Interviewer: What is the target, and where does the binder sit?

Designer: The target is a hemerythrin domain-containing protein from Pseudomonadota. The site is a mostly helical surface mixing aliphatic side chains, tyrosines and charged residues. A 67-residue minibinder lays two helices, joined by a loop, against it. All structures and binding outcomes here are computed, not measured.

Interviewer: The target sequence is: MIIDILSREHRNIERLLNVLEHELDIFDHAGSQDYEVIGSIIAYFEVYTELYHYRQEDLIFAKLRHRDPAAAAKMGDLAREHQKGSDRLHRVAHAVANVRAGGEIPRENVDAVIRDFLAHERRHIMMEDRYFFP

The binder starts as: MNKKKIRKLEIILSVVEDSIYLMDFLEKHDDDYDDDDDYEEEVKEIKKALKSMAKKLKKVLKKLKKQ

A model of the two together, with the target as the first chain:
Amino acid sequence: MIIDILSREHRNIERLLNVLEHELDIFDHAGSQDYEVIGSIIAYFEVYTELYHYRQEDLIFAKLRHRDPAAAAKMGDLAREHQKGSDRLHRVAHAVANVRAGGEIPRENVDAVIRDFLAHERRHIMMEDRYFFP
Amino acid sequence: MNKKKIRKLEIILSVVEDSIYLMDFLEKHDDDYDDDDDYEEEVKEIKKALKSMAKKLKKVLKKLKKQ
Repeated sequence: MIIDILSREHRNIERLLNVLEHELDIFDHAGSQDYEVIGSIIAYFEVYTELYHYRQEDLIFAKLRHRDPAAAAKMGDLAREHQKGSDRLHRVAHAVANVRAGGEIPRENVDAVIRDFLAHERRHIMMEDRYFFP
Repeated sequence: MNKKKIRKLEIILSVVEDSIYLMDFLEKHDDDYDDDDDYEEEVKEIKKALKSMAKKLKKVLKKLKKQ
């Protein structure tokens, strides 16, 4: 039951990552991005992914580590990977807020920060789907 | 045209509403669901924030569909 719920959450996160990537691709020729769309996705990640989804996974991983330490060791340090995801998310939120306020962060830097976040989150989900949730 | 923006916002709304549903489902059907008062309050605040996001998205979608 919990693994099925987490897997469904991963599909939802992937749908949002795809929307976010599409916003970046449109940027190339329009010179602007829809920051209402981008901001809504960032808010979702801050509220749900960071505060709820990662916590659920950390709790489950703690139970796995207790029950089967060898299996847990294969996963590495999940809490550290979640912290890296949170750090990346905060960098994205800062960069987007700066651009929305008329700040001086170059748009190429905003694009790079968001693409780094996308890559990290996709890799994180793939690792969990393949090795943690089978 | 606003069709692409409407579609993107609909995807976001669908995800937000599904997240609320999953939180409610786990709360109701998980025998191991935590009874820690601090955790329950944090979950309640997260759900409230998601409901606020859904309400905002619905308003924006309504305006865009009128155009």

What happens with the binder substitutions I11M+M23T?

Designer: The modelled interface deteriorates, so the starting sequence remains the working design. Both positions lie in helix 1. Methionine at 11 keeps target R15 but loses V19, while the short threonine at 23 keeps target Y52 but loses Y48. Thinner hydrophobic packing is a likely cause, though either substitution could be responsible.

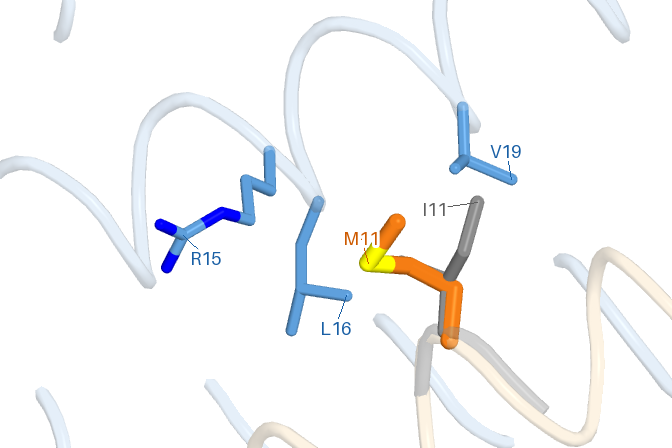
I11M beside target R15, L16 and V19, with the old side chain gray, the new one orange and target residues blue. The close-ups each come from a single predicted structure, whose polar contacts are dashed; the description keeps to bonds found in a majority of the models.

Interviewer: What about Y33L+V43N?

Designer: This mutant is predicted to stabilize the complex and becomes the working design. In the binder's loop, Y33 has no lasting partner, whereas leucine settles against target I2 and I60. In helix 2, asparagine at 43 stays against target Y52 and adds a hydrogen bond to R55. Both changes suit their surroundings, and their contributions cannot be separated.

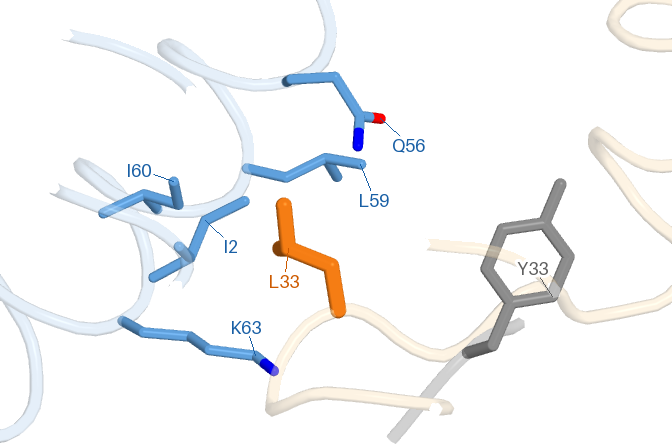
Y33L near target I2, Q56, L59, I60 and K63, with the old binder laid onto the new pose.

Interviewer: How does S14W+S19N fare?

Designer: It is predicted to destabilize the complex and is dropped. Tryptophan at 14 rests on target R15, which serine only grazes, and asparagine at 19 keeps the hydrogen bond to target Y44 while adding one to N12. Binder L50 does lose target Y44, but contacts mostly grow, so they do not readily explain the result.

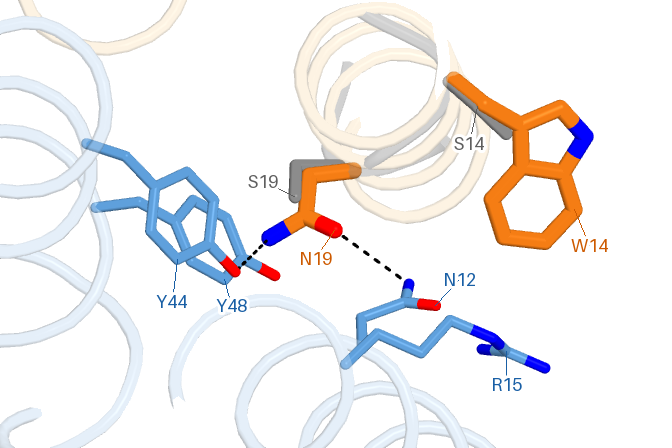
S19N and S14W with target N12, R15, Y44 and Y48.

Interviewer: And I11L+I12V?

Designer: The modelled interface holds level, and the working design stays. Leucine at 11 loses target V19, while valine at 12 still reaches target L16, S40 and I41. This stretch of helix 1 seems to tolerate modest reshaping of its aliphatic side chains.

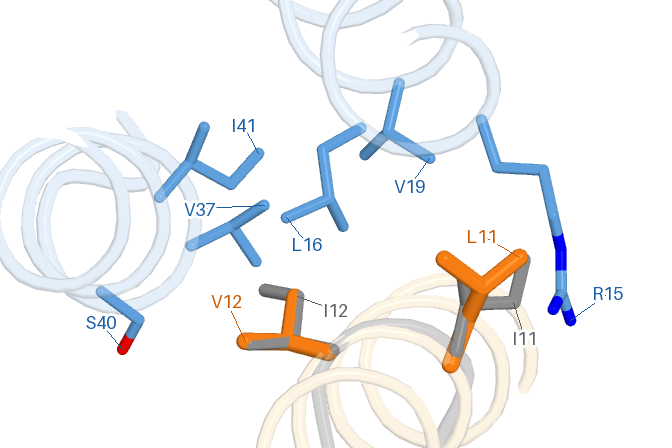
I12V and I11L among target R15, L16, V19, V37, S40 and I41.

Interviewer: What does M23R+A49Y do?

Designer: The modelled interface deteriorates, and neither substitution is kept. Arginine at 23 loses target Y48 and brings a positive charge near target R55. Tyrosine at 49 extends to target A43, but binder L50 and M53 lose target V47. Charge repulsion and crowding along helix 2 are both plausible causes.

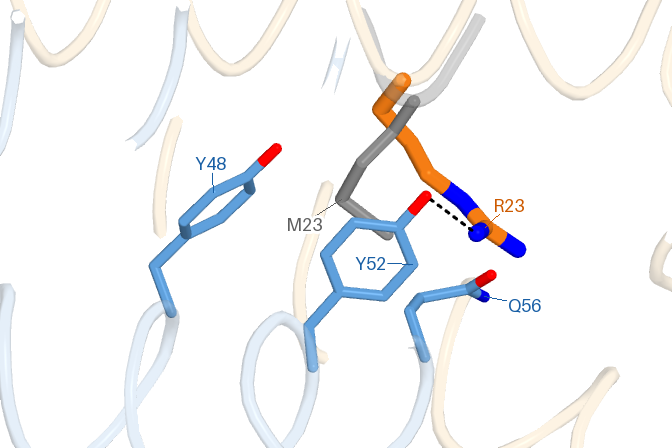
M23R beside target Y48, Y52 and Q56.

Interviewer: What comes of S14D+E42L?

Designer: Predicted stability is about the same, so the mutant is set aside. Aspartate at 14 turns a glancing contact with target R15 into a salt bridge. Leucine at 42 gives up the bridge to target R55 and only brushes that residue and L51. The gain and loss may cancel.

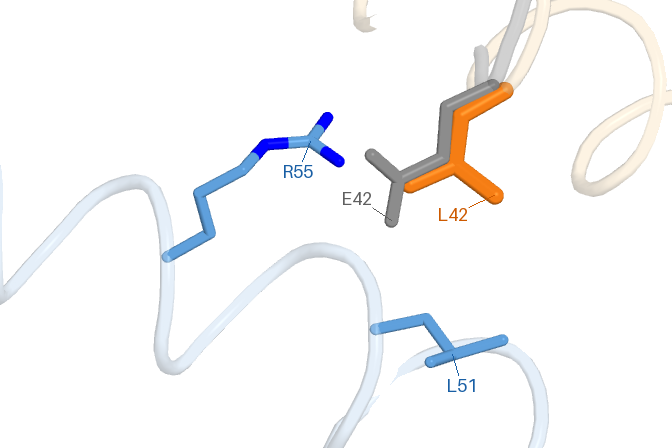
E42L next to target L51 and R55.

Interviewer: How about L22F+A49V?

Designer: There is no clear change in the modelled interface, and neither is adopted. Phenylalanine at 22 keeps target I5 and R8 and adds E9, but binder D18 loses its salt bridge to target R8. Valine at 49 meets target V47 as alanine does, while binder M53 loses it. The extra bulk appears merely to trade contacts.

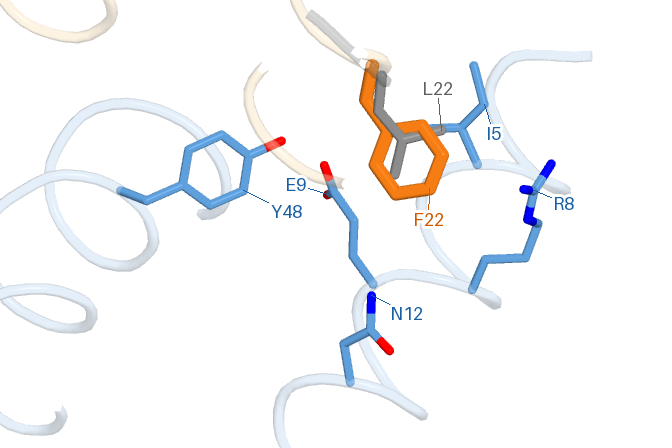
L22F with target I5, R8, E9, N12 and Y48.

Interviewer: And the mutant I11D+A49I?

Designer: It leaves predicted stability much as it is, and the working design stands. Aspartate at 11 exchanges packing against target R15 and V19 for a salt bridge with that arginine, apparently an even trade. Isoleucine at 49 stays on target V47, which binder M53 again loses.

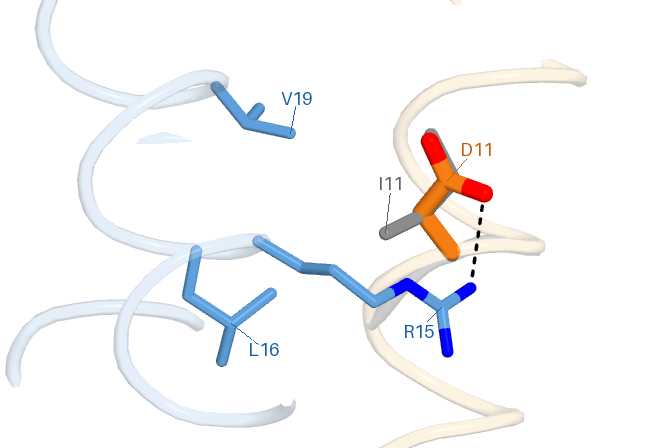
I11D near target R15, L16 and V19.

Interviewer: What follows from D18W+V60R?

Designer: The modelled interface neither improves nor deteriorates, so both are left behind. Tryptophan at 18 leans on target R8 but forfeits the salt bridge to it and the hydrogen bond to target N12. Late in helix 2, arginine at 60 adds a salt bridge to target E36, which valine only touches. That may compensate.

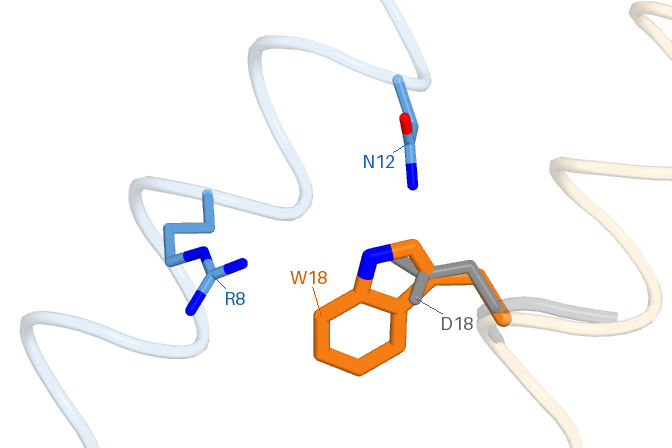
D18W beside target R8 and N12.

Interviewer: What is the effect of Y21F+I46V?

Designer: The complex is predicted to be about as stable, and the working design is retained. Either ring at 21 only skims target R8. Shortening residue 46 moves its packing from target L51 and Y52 to V47, and binder E42 loses its bridge to target R55, without evident cost.

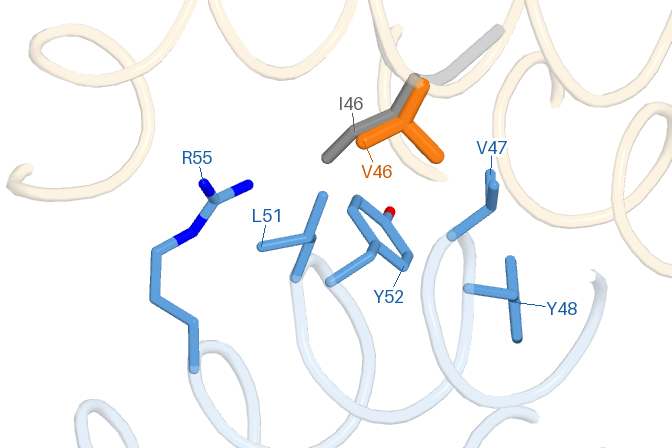
I46V among target V47, Y48, L51, Y52 and R55.

Interviewer: How does K8H+Y21W turn out?

Designer: The modelled interface is essentially unchanged, and the pair is not kept. Histidine at 8 occupies lysine's place against target V19, H22, E23 and V37. A hydrogen bond to target E23 replaces the salt bridge there and the hydrogen bond to target H22. Tryptophan at 21, like tyrosine, hardly reaches target R8.

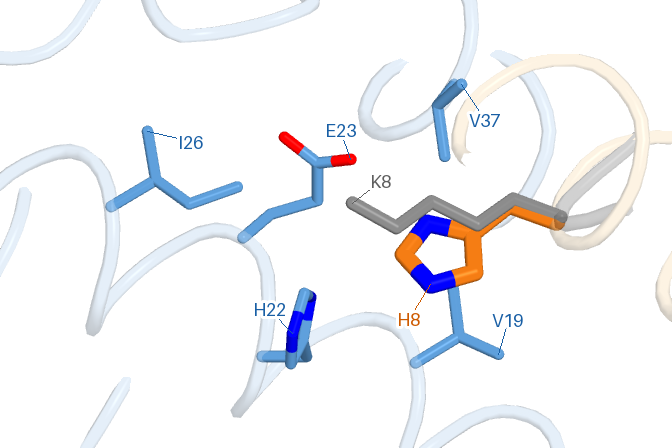
K8H with target V19, H22, E23, I26 and V37.

Interviewer: And K8H+D30Y?

Designer: The modelled interface improves, and both substitutions join the working design. Histidine at 8 again lacks lysine's salt bridge, but here hydrogen-bonds to target H22 as well as E23. In the loop, binder D30 has no stable contact, whereas tyrosine covers target M1, I2 and I5. Binder D34 also gains target L59, and binder Y39 hydrogen-bonds to target Q56. Since K8H makes no difference alongside Y21W, covering that hydrophobic patch is a plausible explanation, although D30Y never appears alone.

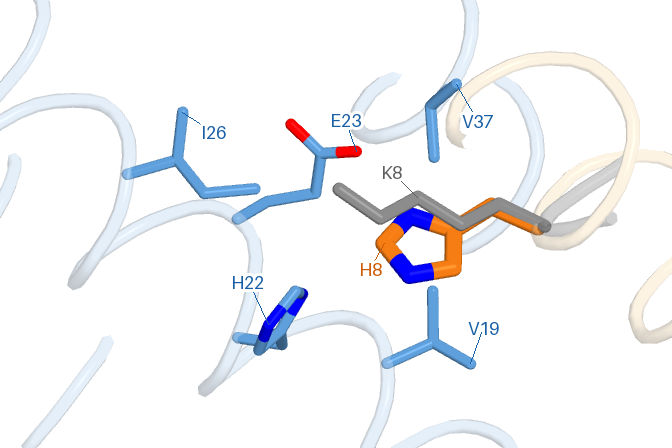
K8H in this mutant, beside target V19, H22, E23, I26 and V37.

Interviewer: What happens with I11T+F25K?

Designer: Together they are predicted to destabilize the complex, and are discarded. Threonine at 11 keeps target V19 and adds R15. Lysine at 25 scarcely meets target I5, where phenylalanine packs, and binder Y30 slips off target M1 and I2. Poorer coverage of that nonpolar patch may be the cost.

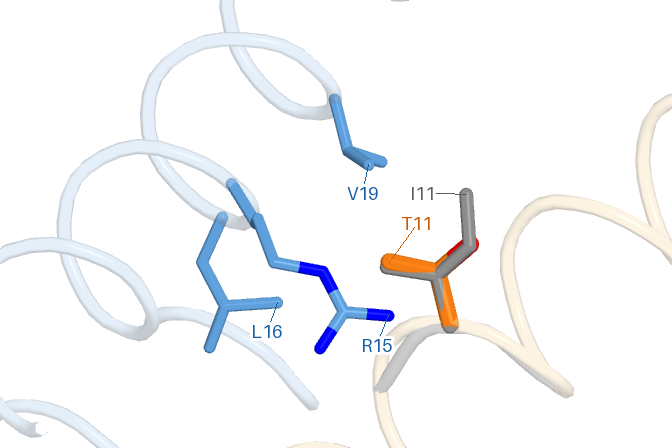
I11T near target R15, L16 and V19.

Interviewer: What about K4L+Y21W?

Designer: Predicted stability holds steady, with no change to the working design. Leucine at 4, near the start of helix 1, keeps target I26 and adds H22. Tryptophan at 21 loses the contact that tyrosine now makes with target R8. Both positions look peripheral.

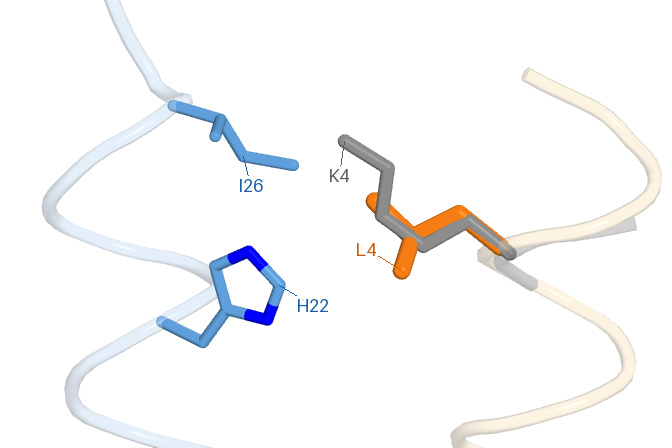
K4L next to target H22 and I26.

Interviewer: How does L26M+V60K compare?

Designer: It is level with the working design in predicted stability and is not carried forward. Methionine at 26 covers target I2 and I5 as leucine does. Lysine at 60 forms a salt bridge with target E36, while binder K5 loses its packing there. As with arginine, a positive charge at 60 brings no evident net benefit.

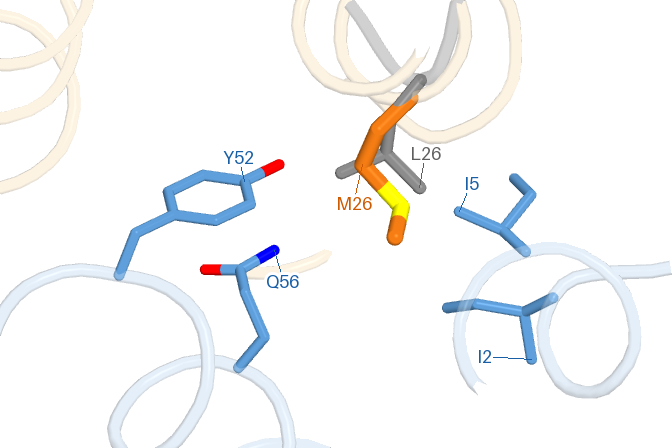
L26M with target I2, I5, Y52 and Q56.

Interviewer: And V15P+Y39W?

Designer: With these the modelled interface deteriorates, so both are dropped. Proline at 15 keeps target N12, L16 and Y44 but loses R15, and its missing backbone amide hydrogen may disturb helix 1. Tryptophan at 39 retains only target R55, giving up tyrosine's packing against Q56 and L59 and its hydrogen bond to Q56. Either change could account for the decline.

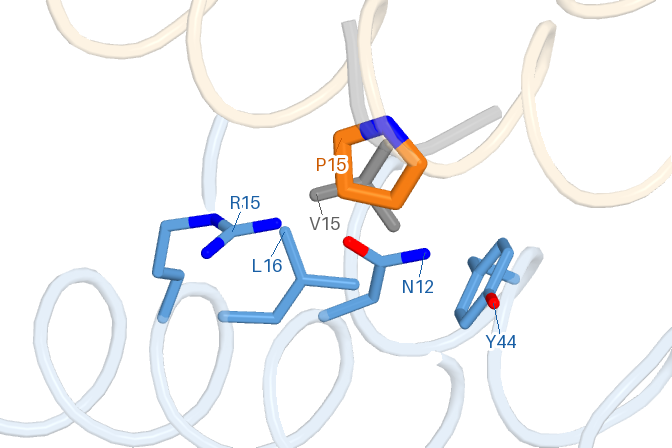
V15P among target N12, R15, L16 and Y44.

Interviewer: What does K5G+D18N do?

Designer: The pair is predicted to destabilize the complex and is not kept. Glycine at 5 removes the salt bridges to target D34 and E36. Neutral asparagine at 18 loses the bridge to target R8 and the hydrogen bond to N12. Lost charge pairing is a likely reason, and glycine may also loosen the helix.

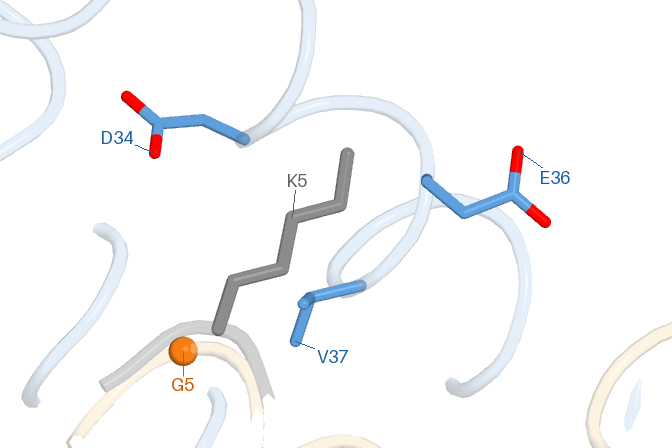
K5G beside target D34, E36 and V37.

Interviewer: How about E42D+L50E?

Designer: The modelled interface deteriorates, leaving the working design in place. The shorter aspartate at 42 no longer bridges to target R55. Glutamate at 50 loses target V47 and puts a charge against target Y44 and Y48. Burying that charge is probably costly, particularly as earlier mutants lose the bridge from 42 without a net penalty.

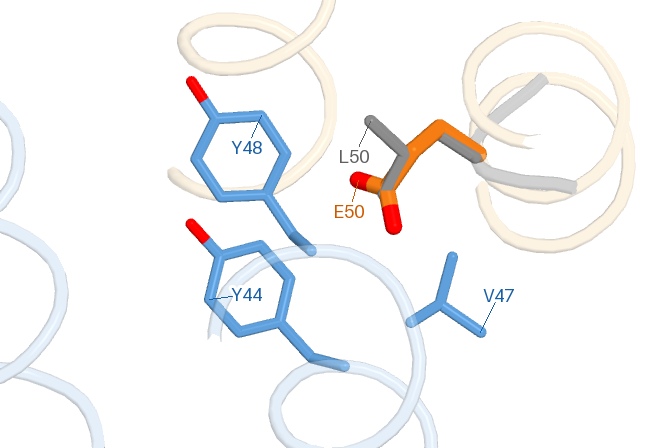
L50E with target Y44, V47 and Y48.

Interviewer: What comes of L22K+L33Q?

Designer: This mutant is predicted to destabilize the complex and is set aside. Lysine at 22 keeps target I5 but shifts from R8 to E9, and binder D18 loses its salt bridge. Glutamine at 33 lets go of target Q56, L59 and I60, where leucine sits in the working design. Polar side chains seem a poor match for these packing roles, though the two effects are not separated.

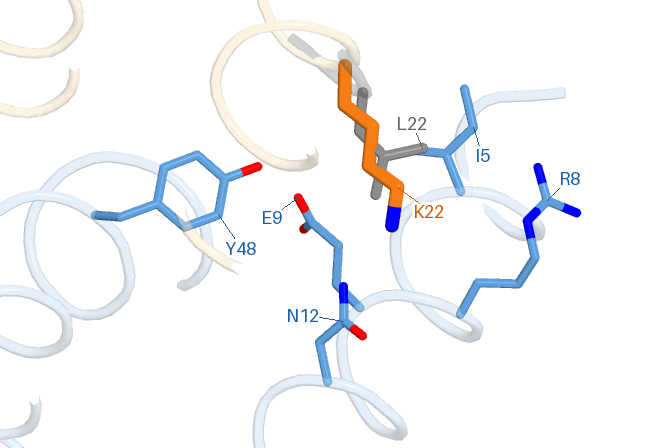
L22K near target I5, R8, E9, N12 and Y48.

Interviewer: Which design is best overall?

Designer: The one carrying K8H+D30Y+Y33L+V43N. Its modelled interface improves on the start and is predicted with confidence.

Its sequence is: MNKKKIRHLEIILSVVEDSIYLMDFLEKHYDDLDDDDDYEEENKEIKKALKSMAKKLKKVLKKLKKQ

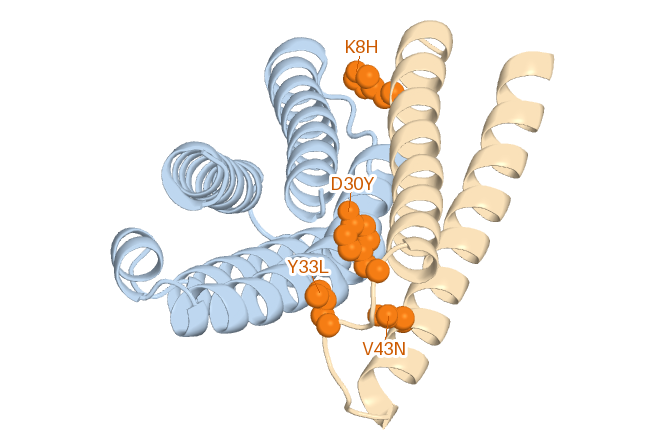
The whole final complex, with the target pale blue, the binder pale orange and side chains that differ from the start as orange spheres.

Interviewer: What does this target want from a binder?

Designer: With the caution that every substitution comes paired, the predictions favor a hydrophobic face with matched charges around it. Binder I12 and V15 cover target L16, while binder M23, I46, L50 and M53 cover the stretch containing target Y44, V47, Y48 and Y52. Nonpolar or aromatic side chains at binder 22, 25, 26 and 30 suit the patch around target I2 and I5, and leucine at 33 brings the loop against target L59 and I60.

For polar contacts, they favor a positive residue at binder 5 facing target D34 and E36, and probably an acid at 18 facing target R8. Binder H8, S19, Y39 and N43 supply hydrogen bonds. Binder positions 4, 21 and 60 appear more forgiving.

The predictions argue against charges at binder 22, 23, 25 or 50, a polar residue at 33, and proline or glycine in helix 1. Extra bulk or another salt bridge is not expected to help when it displaces an existing contact.